Side-chain swaps in an antibody Fv directed at the phosphocarrier protein HPr

Target, HPr from Bacillales: MIEKKVVVGLPHGLHARPAANFVKLATTFKSEIKLVKNEKEANGKSIMGVMASAIAKGDEISLVANGVDEAEAIAALEKVLLEEE

Starting Fv: VH: DVQLQESGPSLVKPSQTLSLTCSVTGDSITKGYYSWIRKFPGNRLEYMGYVNYDGPTHYNPSLKSRISITRDTSKNQYYLDLNSVTTEDTATYYCANVDLDYWGQGTLVTVSA VL: DIVLTQSPATLSVTPGNSVSLSCRASQSVLILLHWYQQKSHESPRLLIKAADERESGIPSRFSGSGSGTDFTLSINSVETEDFGMYFCQQDLYIPVTFGGGTKLEIK

Predicted complex (target, then binder):
């Protein structure tokens, strides 16, 4: 299991389009994916979970991956969270 | 173990507001994300929306501006208000977590004159 | 909205036989397709998440397969406790949507 703290760089946060892109990418990994904000966990492979987390630009969140490809998942998903829209 | 229980009236008249309560036990609602789903006669399921404590609430566009989902953290409850109901809103209403992996038992609400 | 089409609408089976239930999506939902069971007077119960991941406590006679637009729930050696409604649900596009259900009943 890898946990990595990320300060979100997305200009409008993890909303509809960036949220769908995150979920699509997360689904390509076998690892379990979680987003943690204010001690609340959201399933990174669920569009409803990601949208419900309400992650905004500048939020410090934890990206958690657990599985055989956890390192690759963290690396790829962190890039999504740091990229501008 | 988190448990969800719906409560509210079983009969509502057309044009009134349908108001339901979801009581959550076993964990604080501030630690999770919670939603409402309904099942129509004929077995059609519809995701209605979710409550978010830190950001915007999302509603199914099919409900337009008739729906409101709110919470009271001191009572560990969240609520559904559905305005201007018609007989087409007759359904069994469920509360669930946003990922839909655990559900309440459901409450049948009939809309009838 | 993503339409999930389940077939058949009703499936009659003798206990001990095996069955397959189909769910087809109007566009790709990748693997984000979940299966629920709902027996009479009960709430939906999650069986399979993400196309093929059986939930804890679900008997091994249940299995899921598929990706993209075509998904299958398989029940090997149906037991009498398995009769009821089965729904698929997609979790990639908002609003999340459900299939119309397949009723599994005794032949």
């Amino acid at each position: 299991m890898i946990e990595k703290k990320v300060v979100v760089g997305l200009p409008h946060g993890l909303h509809a389009r960036p949220a769908a892109n995150f979920v699509k990418l997360a689904t390509t990994f076998k690892s379990e994916i979680k987003l943690v904000k204010n001690e609340k966990e959201a399933n990174g492979k669920s569009i409803m979970g990601v949208m419900a987390s309400a992650i905004a630009k500048g939020d410090e969140i934890s990206l958690v991956a657990n599985g055989v490809d956890e390192a690759e998942a963290i690396a790829a998903l962190e890039k999504v969270l740091l990229e501008e829209e | 173990d988190v448990q969800l229980q719906e409560s509210g009236p079983s009969l509502v008249k057309p044009s009134q507001t349908l108001s339901l309560t979801c009581s959550v036990t076993g964990d604080s609602i501030t630690k999770g994300y919670y939603s409402w789903i309904r099942k129509f006669p004929g077995n059609r399921l519809e995701y209605m929306g979710y409550v978010n404590y830190d950001g915007p609430t999302h509603y199914n566009p099919s409900l337009k501006s008739r729906i409101s989902i709110t919470r009271d953290t001191s009572k560990n409850q969240y609520y559904l208000d559905l305005n201007s109901v018609t007989t087409e809103d007759t359904a069994t209403y469920y509360c669930a977590n946003v990922d839909l992996d655990y559900w309440g038992q459901g409450t049948l609400v009939t809309v009838s004159a | 909205d993503i339409v999930l089409t389940q077939s058949p609408a009703t499936l009659s089976v003798t206990p001990g036989n095996s069955v397959s239930l189909s769910c087809r999506a109007s566009q790709s939902v990748l693997i984000l397709l979940h299966w629920y069971q709902q027996k009479s007077h009960e709430s939906p119960r999650l069986l399979i998440k993400a196309a093929d991941e059986r939930e804890s406590g679900i008997p091994s006679r249940f299995s899921g397969s598929g990706s993209g637009t075509d998904f299958t729930l398989s029940i090997n050696s149906v037991e009498t406790e398995d009769f009821g409604m089965y729904f698929c649900q997609q979790d990639l596009y908002i609003p999340v949507t459900f299939g119309g259900g397949t009723k599994l009943e005794i032949k």

The site spanned two helical stretches of HPr, one carrying Lys24 and Thr27 and the other Ile47, Met48, Met51, Ala52 and Ser53, with Lys40, Lys45 and Ser46 nearby. Binder residues are prefixed H: (heavy chain) or L: (light chain), and target residues have no prefix. Numbering runs sequentially along each chain rather than by an antibody scheme.

At the start, the heavy chain lay mainly against Met48 and Ala52, while the light chain covered Lys24, Thr27 and the area around Ile47. All structures and outcomes here reflect how a prediction model saw the interface, and none was measured in a lab.

Round 1 combined H:Y50G, H:V98L and L:V96P, and was predicted to be strongly deleterious. H:Tyr50 and H:Val98 had both rested against Met48 and Ala52, and L:Val96 against Met48. The variant could not be placed reliably on HPr. Disturbing three neighbours of one methionine may have undone its pocket, but no single swap could be blamed.

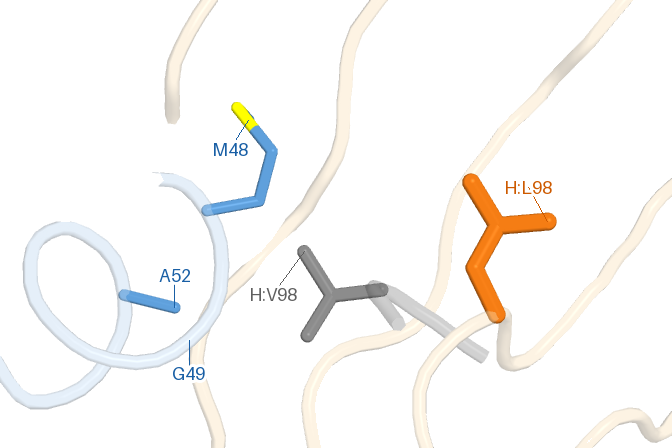
H:V98L laid onto the earlier pose beside Met48, Gly49 and Ala52, with the old side chain gray, the new one orange and target residues blue. Here and below, any dashes link polar atoms that lie close in one sampled model; the text counts only contacts that most of the models share.

In round 2, H:K31P with H:V98I was far inferior to the starting design by the score. H:Lys31 had only grazed Lys40, whereas H:Val98 in CDR-H3 sat against Met48 and Ala52. No dependable complex emerged. Proline may have distorted CDR-H1, or isoleucine may have been too large for the valine's space.

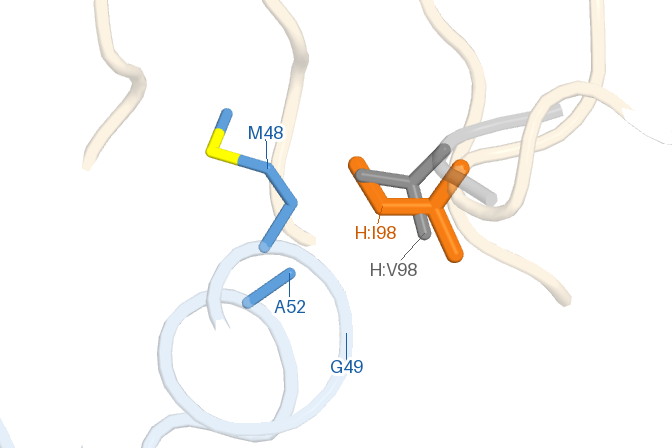
H:V98I with target Met48, Gly49 and Ala52.

Round 3 made three CDR-L3 swaps, L:D91G, L:I94P and L:V96P, which together were predicted to be neutral. L:Asp91 had lain against Ser46, hydrogen bonded to it and made a backbone bond with Ile47; glycine kept only a faint touch on Ile47. H:Val98 also lost Ala52. The prolines preserved their predecessors' nonpolar contacts, L:Pro94 with Ile47, Met48 and Met51 and L:Pro96 with Met48, which may explain the tolerance. The swaps were not kept.

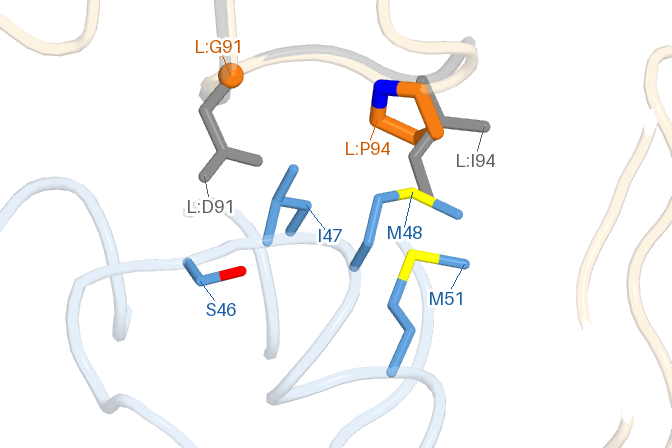
L:I94P and L:D91G with target Ser46, Ile47, Met48 and Met51.

H:K31Q, H:Y50M and L:L30Q followed in round 4, with a strongly deleterious predicted effect. Besides altering the marginal H:Lys31, they removed an aromatic ring from Met48 and Ala52 and put a polar amide where leucine had leaned on Lys24. Either loss of packing could have mattered, but the pose was too uncertain to tell.

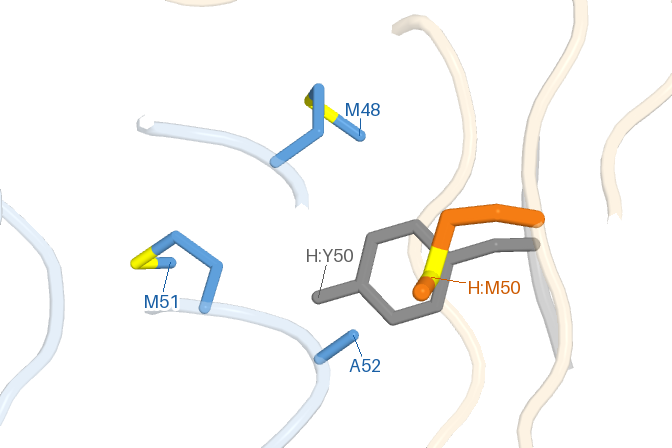
H:Y50M with target Met48, Met51 and Ala52.

Round 5 tested L:V96G alone, and it was far inferior by the score. Valine had touched Met48, and without it the model found no convincing arrangement. Since proline had kept that contact in round 3, the position seemed to need some nonpolar bulk, which glycine cannot supply.

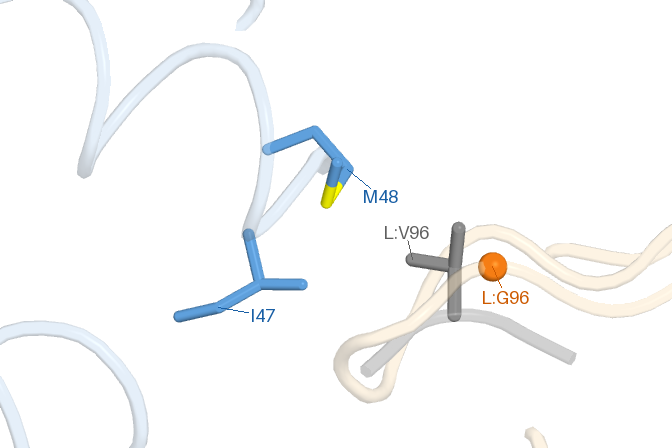
L:V96G with target Ile47 and Met48.

L:D91M, the only swap in round 6, was predicted to be highly deleterious. Aspartate's bonds to Ser46 and Ile47 gave way to an unresolved interface. Loss of the carboxylate seemed an incomplete explanation, because glycine had been tolerated in round 3. More likely, the long methionine did not fit beside Ser46.

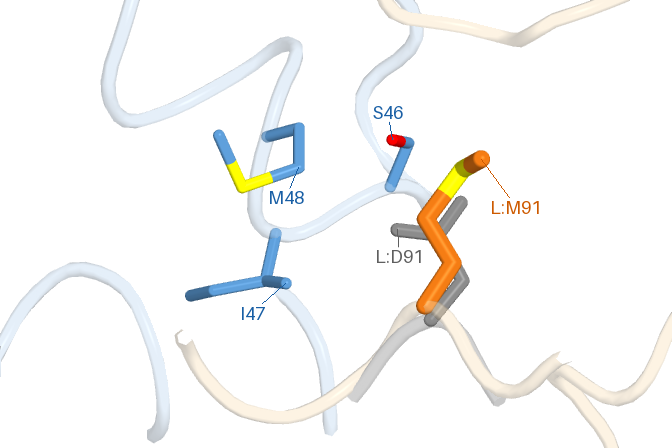
L:D91M laid onto the earlier pose, with target Ser46, Ile47 and Met48.

Round 7 introduced L:L32P in CDR-L1 and came out level with the starting design by the score. Proline met Thr27 as leucine had. Elsewhere, H:Tyr50 and L:Asp91 gained hydrogen bonds to the backbones of Ala52 and Met48 respectively, and L:Glu53 formed a salt bridge with Lys45. These extra contacts brought no evident advantage, and leucine stayed.

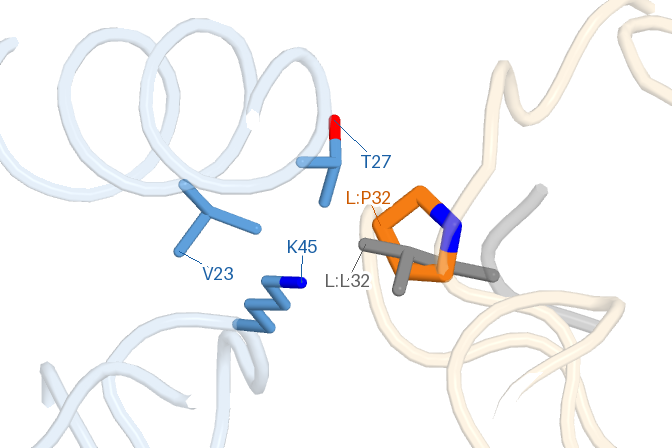
L:L32P with target Val23, Thr27 and Lys45.

Pairing H:D99I with L:L32F in round 8 gave a design far inferior by the score. Isoleucine could not replace the hydrogen bond from the H:Asp99 side chain to Ser46, and phenylalanine put a rigid ring where leucine had met Thr27. With no trustworthy pose, both lost polarity and crowding remained possible causes.

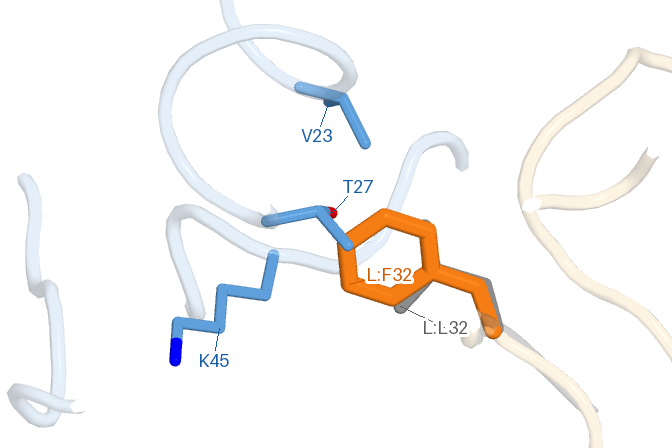
L:L32F laid onto the earlier pose, with target Val23, Thr27 and Lys45.

In round 9, L:L32Q was predicted to be deleterious, though less severely. Glutamine kept the Thr27 contact and added a hydrogen bond to the Lys45 backbone. However, L:Asp91 lost its bond and packing with Ser46, and H:Val98 lost Ala52. The new bond may have come at the cost of a poorer fit nearby.

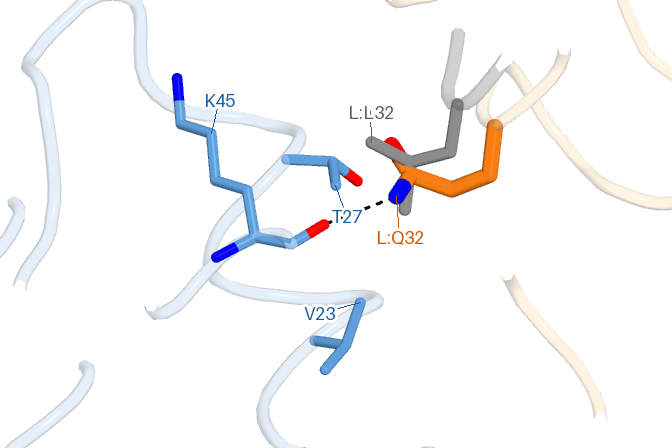
L:L32Q with target Val23, Thr27 and Lys45.

Round 10 brought H:K31E, H:N52H and L:L30V, a set far inferior by the score. H:Asn52 had hydrogen bonded to the Ala52 backbone, a geometry that a bulkier histidine might not reproduce. The other swaps reversed a charge near Lys40 and shortened the side chain against Lys24. The complex was too poorly defined to separate these effects.

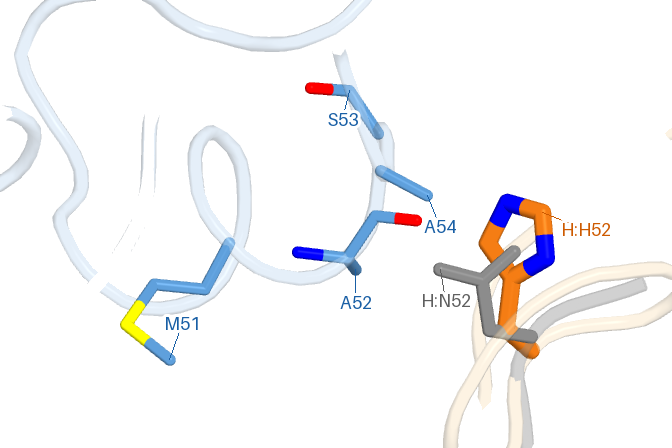
H:N52H with target Met51, Ala52, Ser53 and Ala54.

For H:Y33W, H:D99L and L:Y93D in round 11, the prediction was strongly deleterious. H:Tyr33 had lain across Lys40, Ala52 and Ser53, H:Asp99 had bonded to Ser46, and L:Tyr93 had brushed Lys24 and Ile47. No reliable placement was found. A larger ring, a missing hydrogen bond or a new charge could each have contributed.

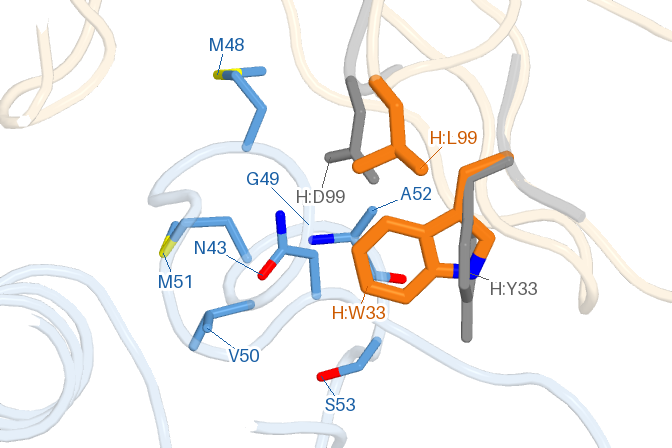
H:Y33W and H:D99L laid onto the earlier pose, with target Asn43 and the stretch from Met48 to Ser53.

Round 12 tried H:D99P, L:D91T and L:I94N, and was far inferior by the score to the starting Fv, still the best design so far. Both aspartates that bonded to Ser46 were gone, and polar asparagine replaced the isoleucine facing Ile47, Met48 and Met51. This plausibly mismatched both the polar and the greasy parts of the site, although the new contacts could not be established.

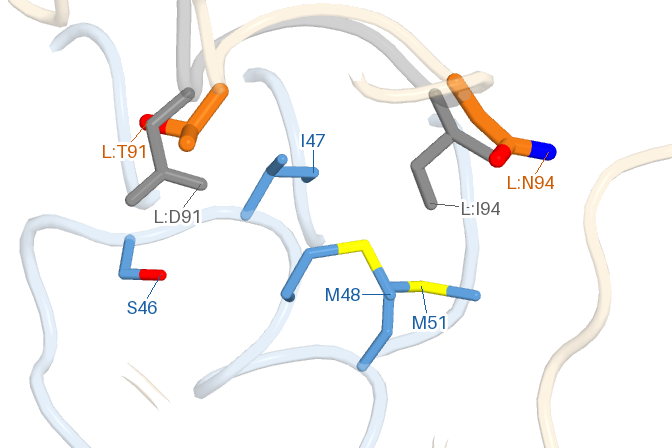
L:D91T and L:I94N laid onto the earlier pose, with target Ser46, Ile47, Met48 and Met51.

Round 13 tested H:Y33S alone, and it was predicted to be beneficial. Serine gave up the tyrosine's packing on Lys40, Ala52 and Ser53 and only skimmed Ala52. The salt bridge from H:Asp54 to Lys40 also went, as did the contact of L:Ile94 with Met48. In exchange, H:Asn52 settled against Ala52, while H:Tyr53 bonded to the Ser53 backbone and reached Ala54. Removing the ring apparently let CDR-H2 sit closer to the helix end. The swap was carried forward.

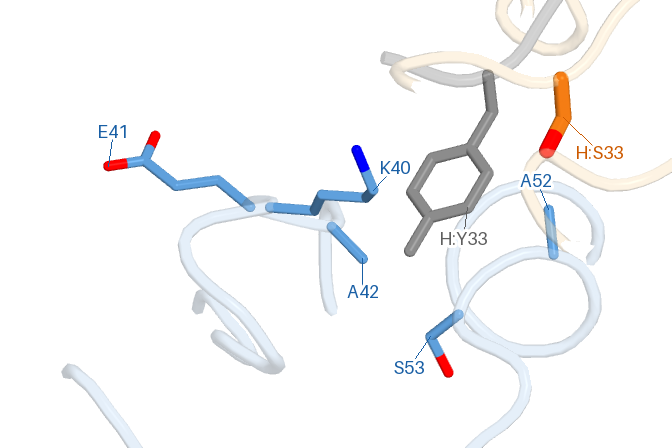
H:Y33S with target Lys40, Glu41, Ala42, Ala52 and Ser53.

Adding H:H58Y and L:I31T in round 14 produced a variant superior by the score to the best design so far. H:Tyr58 lightly touched Met48 and Met51, where histidine had brushed only Met51, and L:Thr31 kept little of isoleucine's contact with Thr27. H:Tyr50 gained packing on Met51 and a bond to its backbone, while H:Tyr53 left Ala54. A closer fit around Met51 may explain the gain, but neither swap was tested alone. Both were kept.

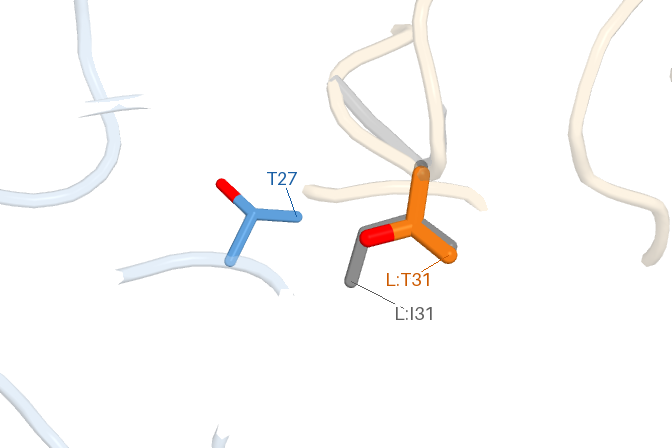
L:I31T with target Thr27.

In round 15, H:D101E and L:I94A were predicted to be neutral. Neither acid at H:101 made steady contact with HPr. L:Ile94, which by then lay against Met48 again as well as Ile47 and Met51, became an alanine that kept only Met51, and L:Asp91 lost a bond to the Met48 backbone. H:Tyr58 now pressed on both methionines, perhaps compensating. The pair was not adopted.

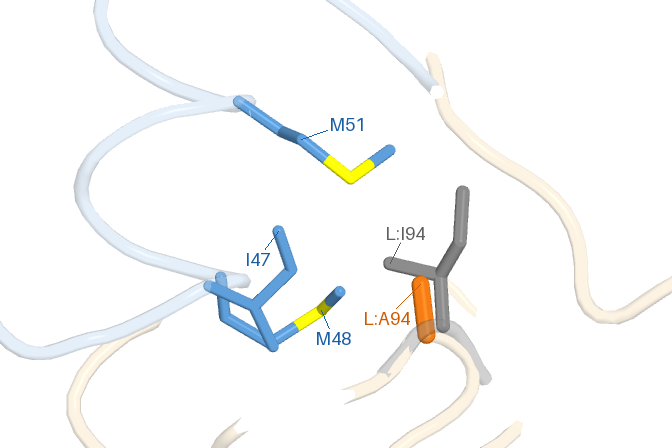
L:I94A with target Ile47, Met48 and Met51.

With L:L32H, round 16 was far inferior by the score. Leucine had been resting against Thr27 and Lys45, and the histidine variant had no well-defined pose. Taken with the proline, glutamine and phenylalanine variants, this suggested that the spot suited aliphatic side chains better than polar or aromatic ones.

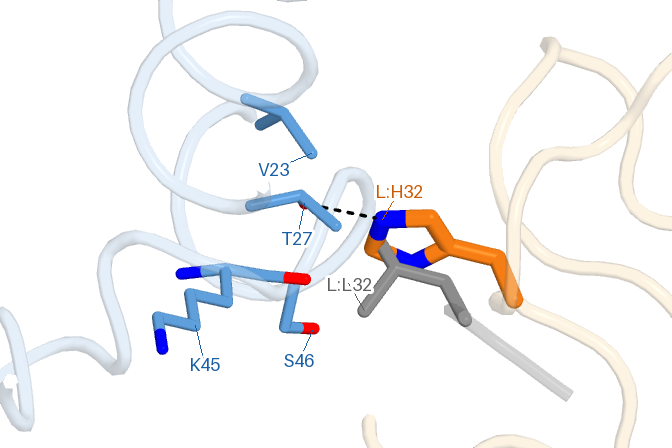
L:L32H with target Val23, Thr27, Lys45 and Ser46.

Round 17 applied H:P56Q, L:D91G and L:I94A to the round 14 design, and the combination was predicted to be beneficial. H:Gln56 just reached Ala54, where proline had made no steady contact. L:Gly91 gave up the aspartate's bonds to Ser46, Ile47 and Met48, and H:Val98 lost Ala52. L:Ala94 lost Ile47 but kept both methionines, against which H:Tyr58 now packed too. Smaller CDR-L3 residues may have eased that fit, and dropping a carboxylate may have saved the cost of stripping away its water. No swap could be credited individually, and all three were kept.

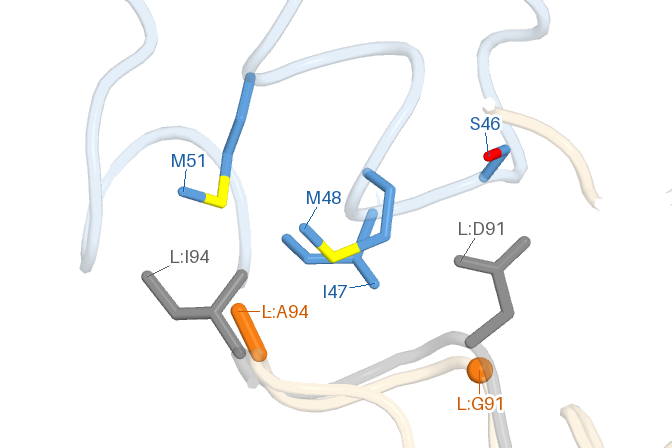
L:D91G and L:I94A with target Ser46, Ile47, Met48 and Met51.

The round 17 design was the best overall and far superior to the start by the score. It carried H:Y33S, H:P56Q, H:H58Y, L:I31T, L:D91G and L:I94A, and its interface was predicted with confidence.

Final Fv: VH: DVQLQESGPSLVKPSQTLSLTCSVTGDSITKGSYSWIRKFPGNRLEYMGYVNYDGQTYYNPSLKSRISITRDTSKNQYYLDLNSVTTEDTATYYCANVDLDYWGQGTLVTVSA VL: DIVLTQSPATLSVTPGNSVSLSCRASQSVLTLLHWYQQKSHESPRLLIKAADERESGIPSRFSGSGSGTDFTLSINSVETEDFGMYFCQQGLYAPVTFGGGTKLEIK

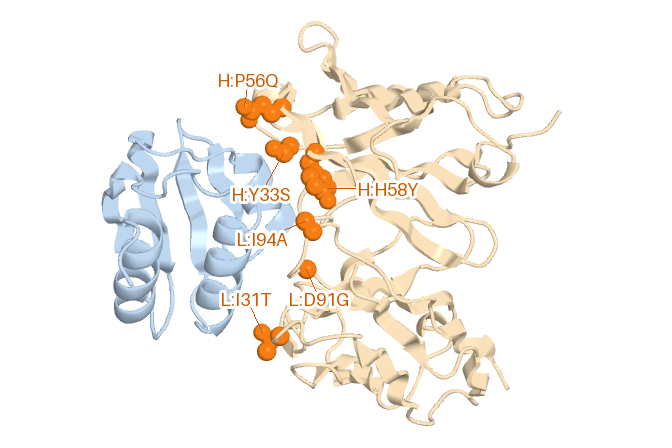
The whole final complex, with HPr pale blue, the Fv pale orange and the side chains that differ from the start as orange spheres.

Overall, the predictions favored a nonpolar enclosure around target Met48 and Met51, built from the rings of H:Tyr47, H:Tyr50 and H:Tyr58 and the compact H:Val98, L:Ala94 and L:Val96. Beside it, H:Tyr50, H:Asn52 and H:Tyr53 hydrogen bonded to the target backbone from Met51 to Ser53, and H:Asp99 gave Ser46 a polar partner. On the other helix, L:Leu30, L:Leu92 and L:Tyr93 covered Lys24, and L:Leu32 met Thr27.

The predictions also favored a small residue at H:33 and accepted small ones at L:91 and L:94 in combination, even at the price of existing contacts. They argued against glycine at L:96, a long side chain at L:91, and polar or aromatic residues at L:32. Swaps at H:50, H:52, H:98 and H:99 appeared only in strongly deleterious combinations, so keeping tyrosine, asparagine, valine and aspartate there was the cautious reading.